Side-chain swaps in a minibinder against a MarR family regulator

The target is a MarR family transcriptional regulator from Alteromonadaceae.

Target sequence: MNSDIIDSLLADWAKQKPDMAGTGMAASARIIHLGNRFEQNVNQFLKTHGINYTDFDILATLRRKGSPFQLSPGELQKSVILTSGAMTACLKRLENKGLVKRTVSDGDRRGVKVTLTTKGNTLIEESIAGRFALADKSVCALDESELSTLITLLRKISLSSG

Starting binder sequence: GEEHRRAVIDEIRRYFRANRARSLAEADAAIMRIFDRFGVPSAERADVLLELMDNYQDYRRINGGLRL

This is the structural model for those sequences.
Amino acid sequence: MNSDIIDSLLADWAKQKPDMAGTGMAASARIIHLGNRFEQNVNQFLKTHGINYTDFDILATLRRKGSPFQLSPGELQKSVILTSGAMTACLKRLENKGLVKRTVSDGDRRGVKVTLTTKGNTLIEESIAGRFALADKSVCALDESELSTLITLLRKISLSSG
Amino acid sequence: GEEHRRAVIDEIRRYFRANRARSLAEADAAIMRIFDRFGVPSAERADVLLELMDNYQDYRRINGGLRL
């Protein structure tokens, strides 16, 4: 099959508006549609690990810093795109789930750090591996050359002002 | 109660469907104003925020993006 729902929609518009070029829409509509589908797939994947996007972002940020997998709440706030109230609520829930812990620097209360627990580190390691596998599956219809070209073209669009 | 909580969540959703905050601080302030207007006790605010963050569309509208 060499056509999809976007092709059908554009064919209908071509009958009503034969003078309108549809090639930009053919690309743009597919990017939007695939983006929504991929986001939905990622959200479903995270649910199987018992976490949401916010949880994943916080845990991944800690993991990405390397051992000992810790940041102050202030450093987390700078790295995680999340409102301050939501950050506080999410960190408390992650602590209650045993995925992070708070530690106090020796004699300095301003030195409170949020650190991955062993459980938290195991969960994020599995989640990152699974996330990359999901991404691979999402584009598996493309061969290596096609995927490389797509990455280049998407980057070109991403770097444009418009 | 549950009716009050739903009303608060619905108001936050309505706000962010109609308005795009220019910063996280602005988004946070808007939520705090809604909490104050509805008289949401401190103990309930965290639960409301967690429910919003558990819904991907709410998360995206409030915080403005998709991440890894």

The structures and binding effects described here all come from computational prediction, not from measurement.

The first variant makes the swaps A27H and D54E in the binder, and its predicted grip on the target loosens sharply. In the starting design, which serves as the reference, binder Ala27 only grazes target Thr83, while binder Asp54 forms a hydrogen bond with target Asn52 and a salt bridge with target Arg93. The variant cannot be placed reliably on the target. Histidine adds bulk and glutamate carries the charge farther out, so either could disturb the fit.

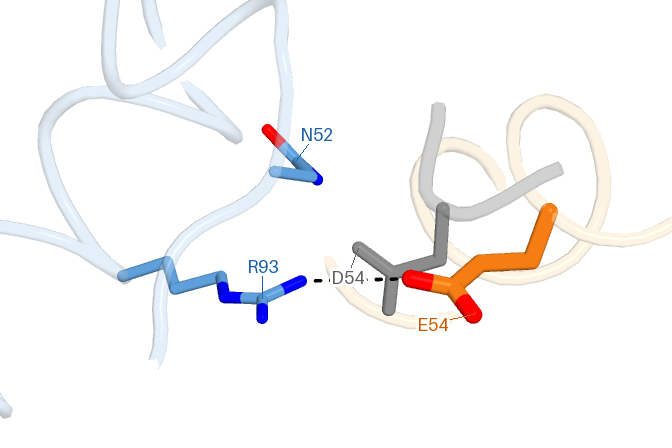
Binder swap D54E beside target Asn52 and Arg93, with the old side chain gray, the new one orange and target residues blue. In every panel, a dashed line is a polar contact in that particular model; some don't hold up in repeat predictions, and the text doesn't count them.

Against the reference, L24N with Y59F likely loses heavily on predicted binding. Leu24, in the binder's second helix, rests against target Ile81 and Leu82, and Tyr59, in its fourth, against target Tyr53 and Thr54. No dependable arrangement emerges for the variant. A polar amide is a poor partner for those hydrocarbon side chains, which makes L24N a reasonable suspect, although the missing tyrosine hydroxyl may also matter.

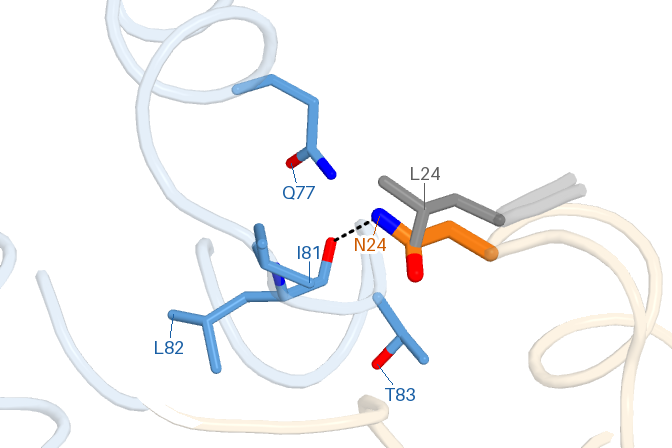
Binder swap L24N near target Ile81, Leu82 and Thr83.

The modelled interface after Y56F and L66W is plausibly about as stable as before. Without its hydroxyl, position 56 in the binder's fourth helix loses a hydrogen bond to target Glu39 and contact with Asn43, but the ring still lies against target Glu39 and Tyr53. Leu66, in the binder's terminal loop, also touches that pair, whereas tryptophan finds no lasting partner. The lost contacts appear dispensable, and the reference stays unchanged.

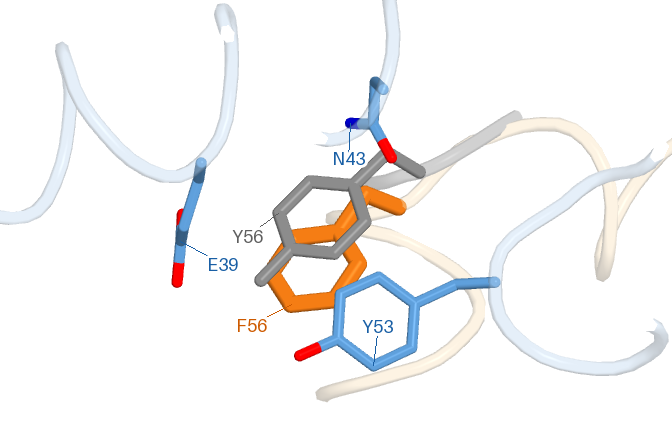
Binder swap Y56F with target Glu39, Asn43 and Tyr53.

With Y56E and R60Y, the predicted grip loosens. Binder Glu56 gains a hydrogen bond to target Asn43 but sits against the like-charged target Glu39. A helical turn away, binder Arg60 gives up its salt bridge to that same glutamate, and the tyrosine makes no steady contact. Adding an acid while removing a base probably suits this acidic spot poorly.

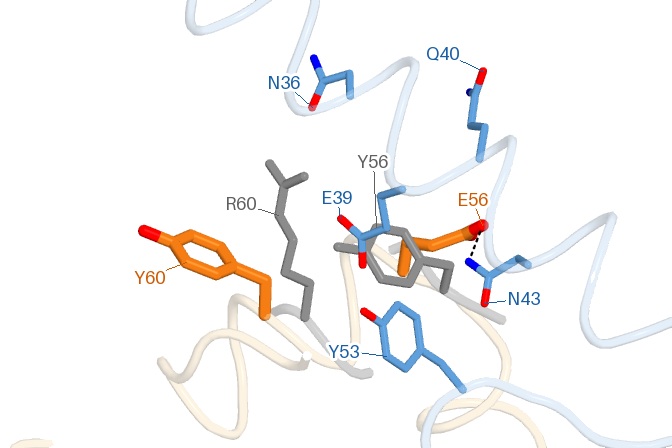
Binder swaps Y56E and R60Y around target Glu39, Asn43 and Tyr53.

Against the reference, L49Y with Y56N likely wins on predicted binding. Tyr49, in the binder's third helix, covers target Gly85 and Ala86 as leucine did, and these small residues may leave a good surface for a flat ring. Binder Asn56 keeps contact with target Glu39 and forms a hydrogen bond to target Asn43, as Glu56 did, but without the negative charge.

Other contacts shift too. Binder Tyr59 leaves target Tyr53 for Leu82 and a hydrogen bond to the backbone of target Ile81, and binder Arg67 gains a salt bridge with target Glu39. Neither swap can take the credit alone, and both are carried forward in the new reference.

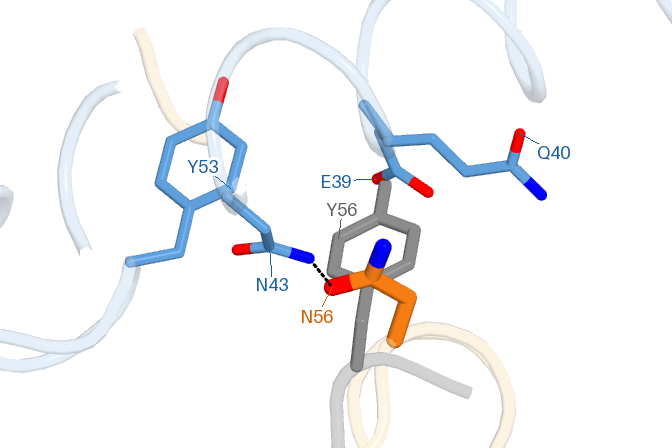
Binder swap Y56N among target Glu39, Gln40, Asn43 and Tyr53.

After L50M and R67Y, the modelled interface is plausibly much less stable. Methionine meets the same target residues as Leu50 of the binder's third helix: Ala89, Cys90 and Arg93. The clearer loss is in the binder's loop, where Arg67 pairs with target Glu39, forms a hydrogen bond to target Thr54 and leans on target Tyr53 and Asp57. Tyrosine maintains none of this, though methionine may carry a cost of its own.

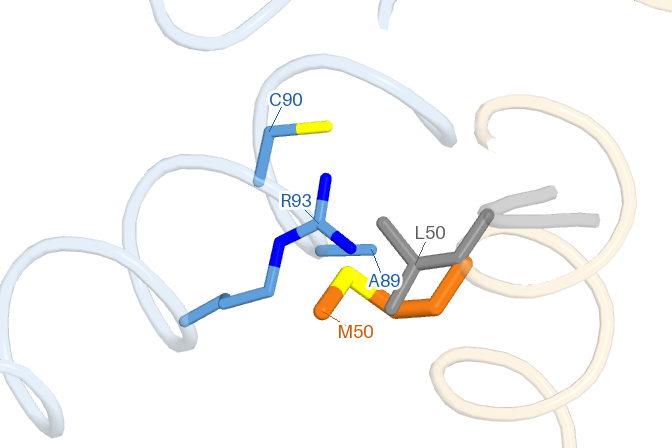
Binder swap L50M facing target Ala89, Cys90 and Arg93.

The grip of the L50T and M53K variant is predicted to loosen greatly. In the reference, binder Met53 nestles against target Leu82, Ala86 and Cys90, continuing the largely nonpolar patch covered by binder Leu50. The variant has no trustworthy placement, but shortening one hydrophobic side chain and putting a charge in place of the other would be expected to spoil this packing.

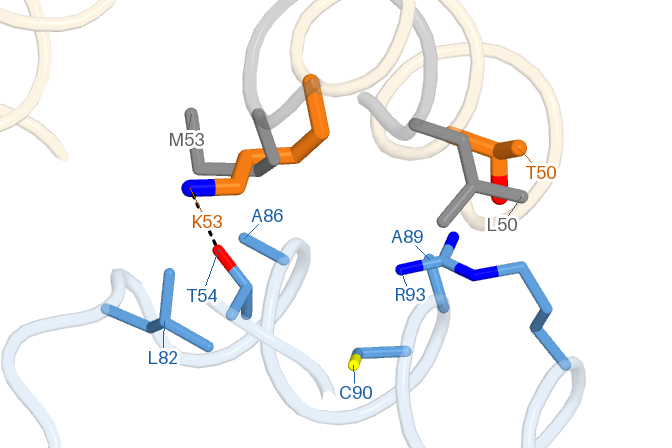
Binder swaps M53K and L50T with target Leu82, Ala86, Ala89, Cys90 and Arg93.

Compared with the reference, M53F with N56A likely loses on predicted binding. Binder Phe53 keeps target Leu82 and Ala86 but trades Cys90 for Thr83, and binder Ala56 cannot supply the side-chain hydrogen bond to target Asn43. Binder Asn63 also loses its hold on target Leu82 and the Thr83 backbone. The rigid ring may displace its neighbours, but its effect cannot be separated from that of the missing amide.

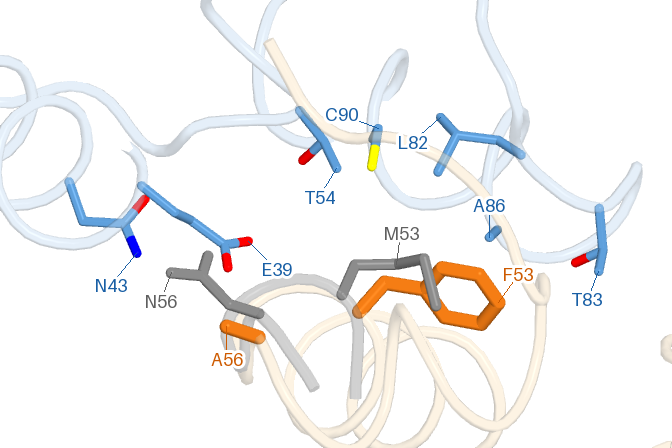
Binder swaps M53F and N56A with target Glu39, Asn43, Leu82, Thr83, Ala86 and Cys90.

The computed interface after L50M and N63S is plausibly far less stable. Methionine again retains leucine's partners. Asn63, in the binder's fourth helix, touches target Ile81 and Leu82 and forms a hydrogen bond to the backbone of target Thr83, whereas serine merely brushes Ile81. Serine is also polar, but it seems too short to do the same job.

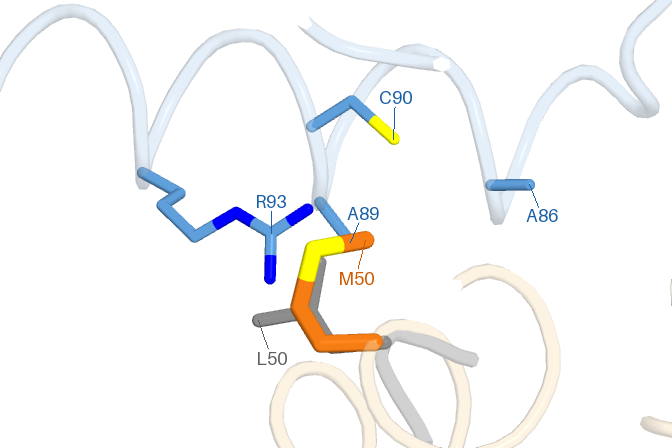
Binder swap L50M near target Ala86, Ala89, Cys90 and Arg93.

With L50I and Y59V, the predicted grip slackens markedly. Binder Val59 only skims target Thr54, giving up the tyrosine's contact with target Leu82 and its hydrogen bond to the Ile81 backbone. Binder Ile50 keeps the same neighbours as leucine, although it branches closer to the main chain and may fit differently. Binder Met53 also slips off target Leu82, so poorer coverage of that residue is a possible cause.

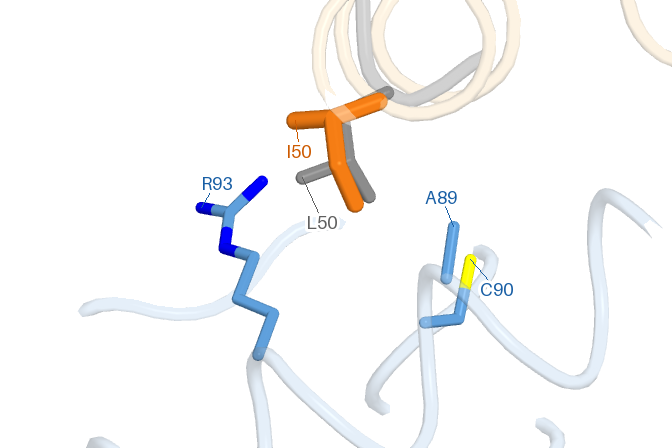
Binder swap L50I opposite target Ala89, Cys90 and Arg93.

Against the reference, D54N with N56H likely loses by a wide margin on predicted binding. Asn54, in the binder's third helix, preserves the hydrogen bond to target Asn52 but, being neutral, forfeits the salt bridge to target Arg93. Binder His56 bonds to target Glu39 instead of Asn43, and binder Arg67 loses its salt bridge to that glutamate. Weaker charge pairing at both sites could account for the result.

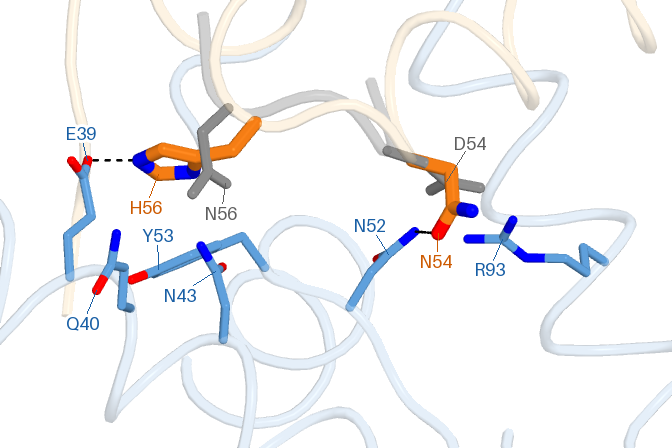
Binder swaps N56H and D54N with target Glu39, Asn43, Asn52, Tyr53 and Arg93.

Following L50F and Y59R, the modelled interface is plausibly much less stable. Binder Phe50 touches target Ala89 and Arg93 but misses Cys90. Binder Arg59 abandons target Ile81 and Leu82 for Tyr53 and a salt bridge with target Glu39, while binder Arg67 loses its own bridge there. The new charge pair thus appears to replace an existing one, in a variant that also sacrifices packing.

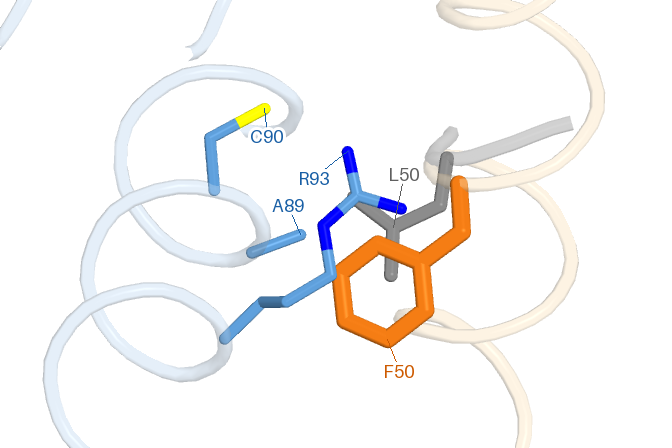
Binder swap L50F beside target Ala89, Cys90 and Arg93.

The predicted grip of the L24K and L68K variant loosens severely. In the reference, binder Leu24 lies across target Ile81, Leu82 and Thr83, and binder Leu68 uses its backbone to hydrogen-bond with target Tyr53 and Arg131. Where the variant would sit is uncertain. Because lysine could in principle keep those backbone bonds, a charge against the nonpolar patch at position 24 is the more obvious liability, though repulsion from target Arg131 is also possible.

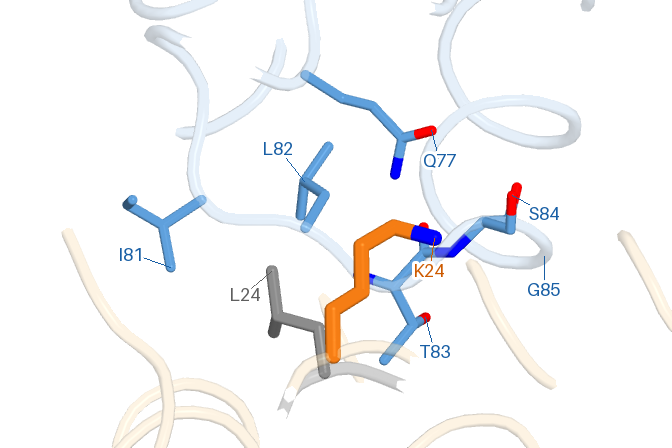
Binder swap L24K, laid onto the reference pose, near target Ile81, Leu82 and Thr83.

Set against the reference, Y49M with L66A likely loses on predicted binding. Binder Met49 reaches target Ala86 but no longer covers Gly85, and binder position 66, already at the fringe, keeps only a faint contact with target Ile81. The hydrogen bond from binder Asp54 to target Asn52 and the bridge from binder Arg67 to target Glu39 also disappear. The result fits a preference for a broad ring at 49 without proving it.

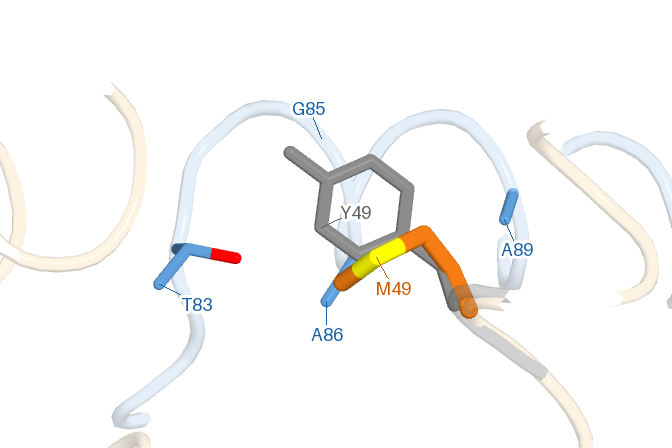
Binder swap Y49M with target Thr83, Gly85, Ala86 and Ala89.

The modelled interface after M32Q and L66F is plausibly more stable. Binder Leu66 only grazes target Asp57 and Ile81, whereas phenylalanine settles against Ile81, a natural partner for a nonpolar ring. Position 32, in the binder's second helix, has no lasting target contact as either methionine or glutamine. The new packing is the visible explanation, but an indirect contribution from Gln32 cannot be excluded. Both swaps pass into the new reference.

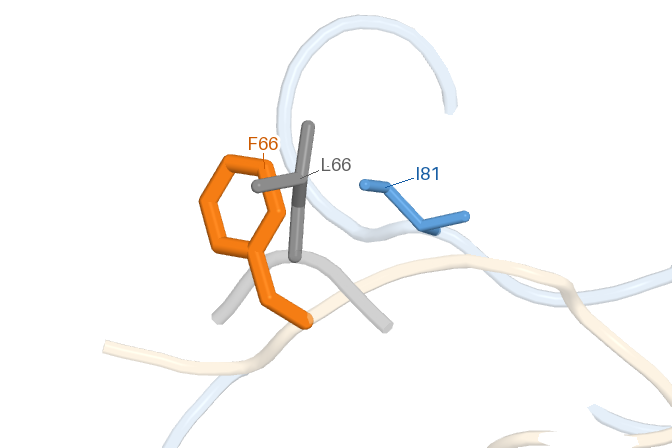
Binder swap L66F next to target Ile81.

With N63Q and G65A, the predicted grip loosens drastically, and the variant cannot be positioned with confidence. Glutamine lengthens the side chain with which binder Asn63 reaches the backbone of target Thr83, perhaps misplacing the amide. Binder Gly65 scarcely meets target Ile81, but glycine permits backbone angles that alanine disfavors, so the shape of the loop may also suffer.

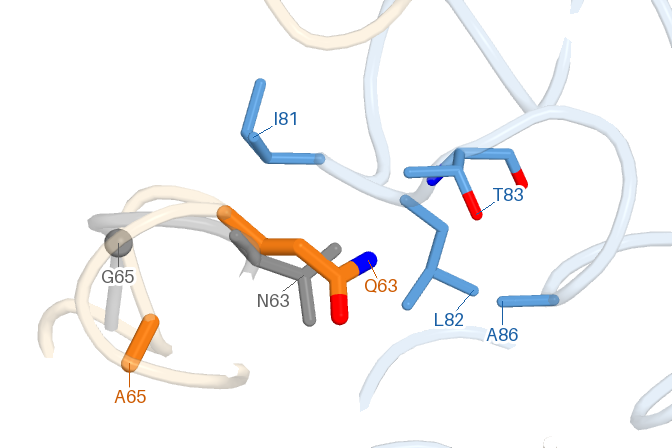
Binder swaps N63Q and G65A near target Ile81, Leu82, Thr83 and Ala86.

Against the reference, L50F with L68E likely loses heavily on predicted binding. Binder Phe50 again misses target Cys90, and binder Glu68 loses the backbone hydrogen bond to target Arg131 without forming a steady salt bridge in return. Binder Phe66 parts from target Ile81 and binder Arg67 loses its bridge to target Glu39, suggesting that the whole terminal loop is unsettled.

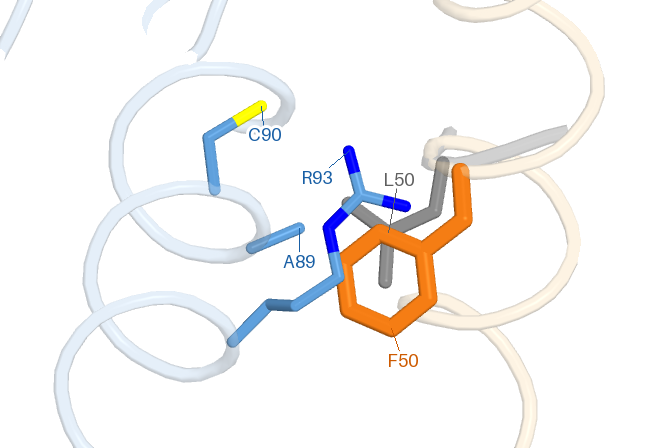
Binder swap L50F facing target Ala89, Cys90 and Arg93.

After D54E and R67Y, the computed interface is plausibly far less stable. Binder Glu54 keeps the salt bridge to target Arg93 and forms a hydrogen bond to target Asn52, so its contacts do not explain the decline. Binder Tyr67 this time touches target Tyr53 and hydrogen-bonds to Glu39, but lacks arginine's charge and its contacts with target Thr54 and Asp57. A neutral ring seems a poor substitute between these acidic residues.

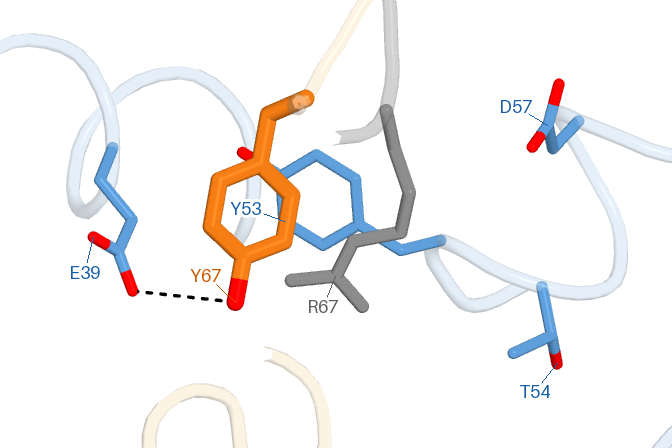
Binder swap R67Y among target Glu39, Tyr53, Thr54 and Asp57.

The grip of the L50K and I62L variant is predicted to loosen greatly, and no reliable complex emerges. Ile62, in the binder's fourth helix, has only a glancing contact with target Thr83, and its swap is conservative. Lysine at 50 is the likelier cause, since it would bring a positive charge onto target Ala89 and Cys90, beside the positive Arg93.

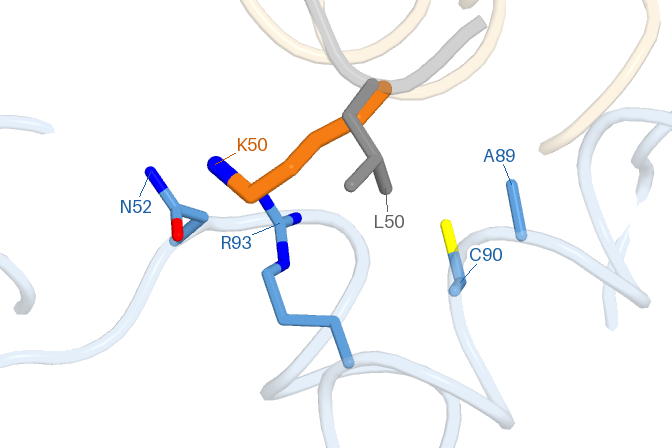
Binder swap L50K, laid onto the reference pose, with target Asn52, Ala89, Cys90 and Arg93.

The best design overall carries M32Q, L49Y, Y56N and L66F. Its interface is modelled with confidence, and its predicted binding is far better than that of the starting design.

Final binder sequence: GEEHRRAVIDEIRRYFRANRARSLAEADAAIQRIFDRFGVPSAERADVYLELMDNNQDYRRINGGFRL

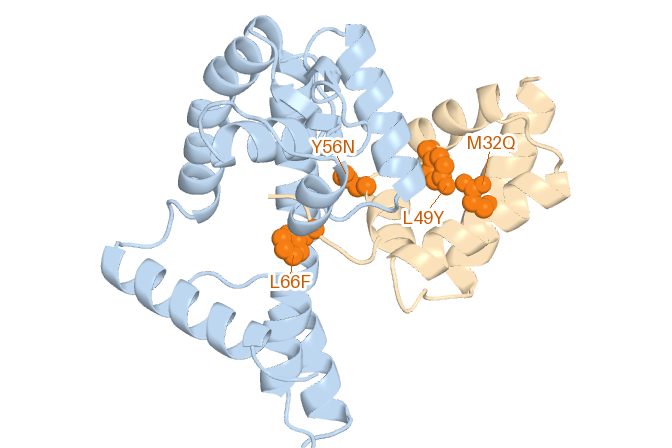
The whole final complex, with the target pale blue, the binder pale orange and side chains that differ from the start as orange spheres.

Because the swaps come in pairs, preferences at single positions remain inferences. The predictions favor close, mostly nonpolar coverage of the target from Ile81 to Cys90. Binder Leu24 lies on target Ile81 and Leu82, binder Leu50 on target Ala89 and Cys90, and binder Met53 spans target Leu82, Ala86 and Cys90. Aromatic rings appear useful at binder position 49, over target Gly85 and Ala86, and as phenylalanine at 66, against target Ile81.

Around that patch, the predictions favor polar groups of the appropriate reach and charge. Binder Tyr59, Asn63 and the unvaried Asp28 form hydrogen bonds to the target backbone at Ile81, Thr83 and Gly85, respectively. Binder Asp54 pairs with target Arg93, binder Arg60 and Arg67 pair with target Glu39, and a neutral asparagine at 56 reaches target Asn43.

The predictions disfavor variants that put polar or charged side chains at binder positions 24, 50 or 53, remove the charge at 54, 60 or 67, change the reach of 54 or 63, replace Tyr59, or place a charged side chain at 68. Every variant that replaces binder Leu50 is predicted to bind far worse, even when the new side chain is hydrophobic and touches the same target residues, so the predictions favor keeping leucine there.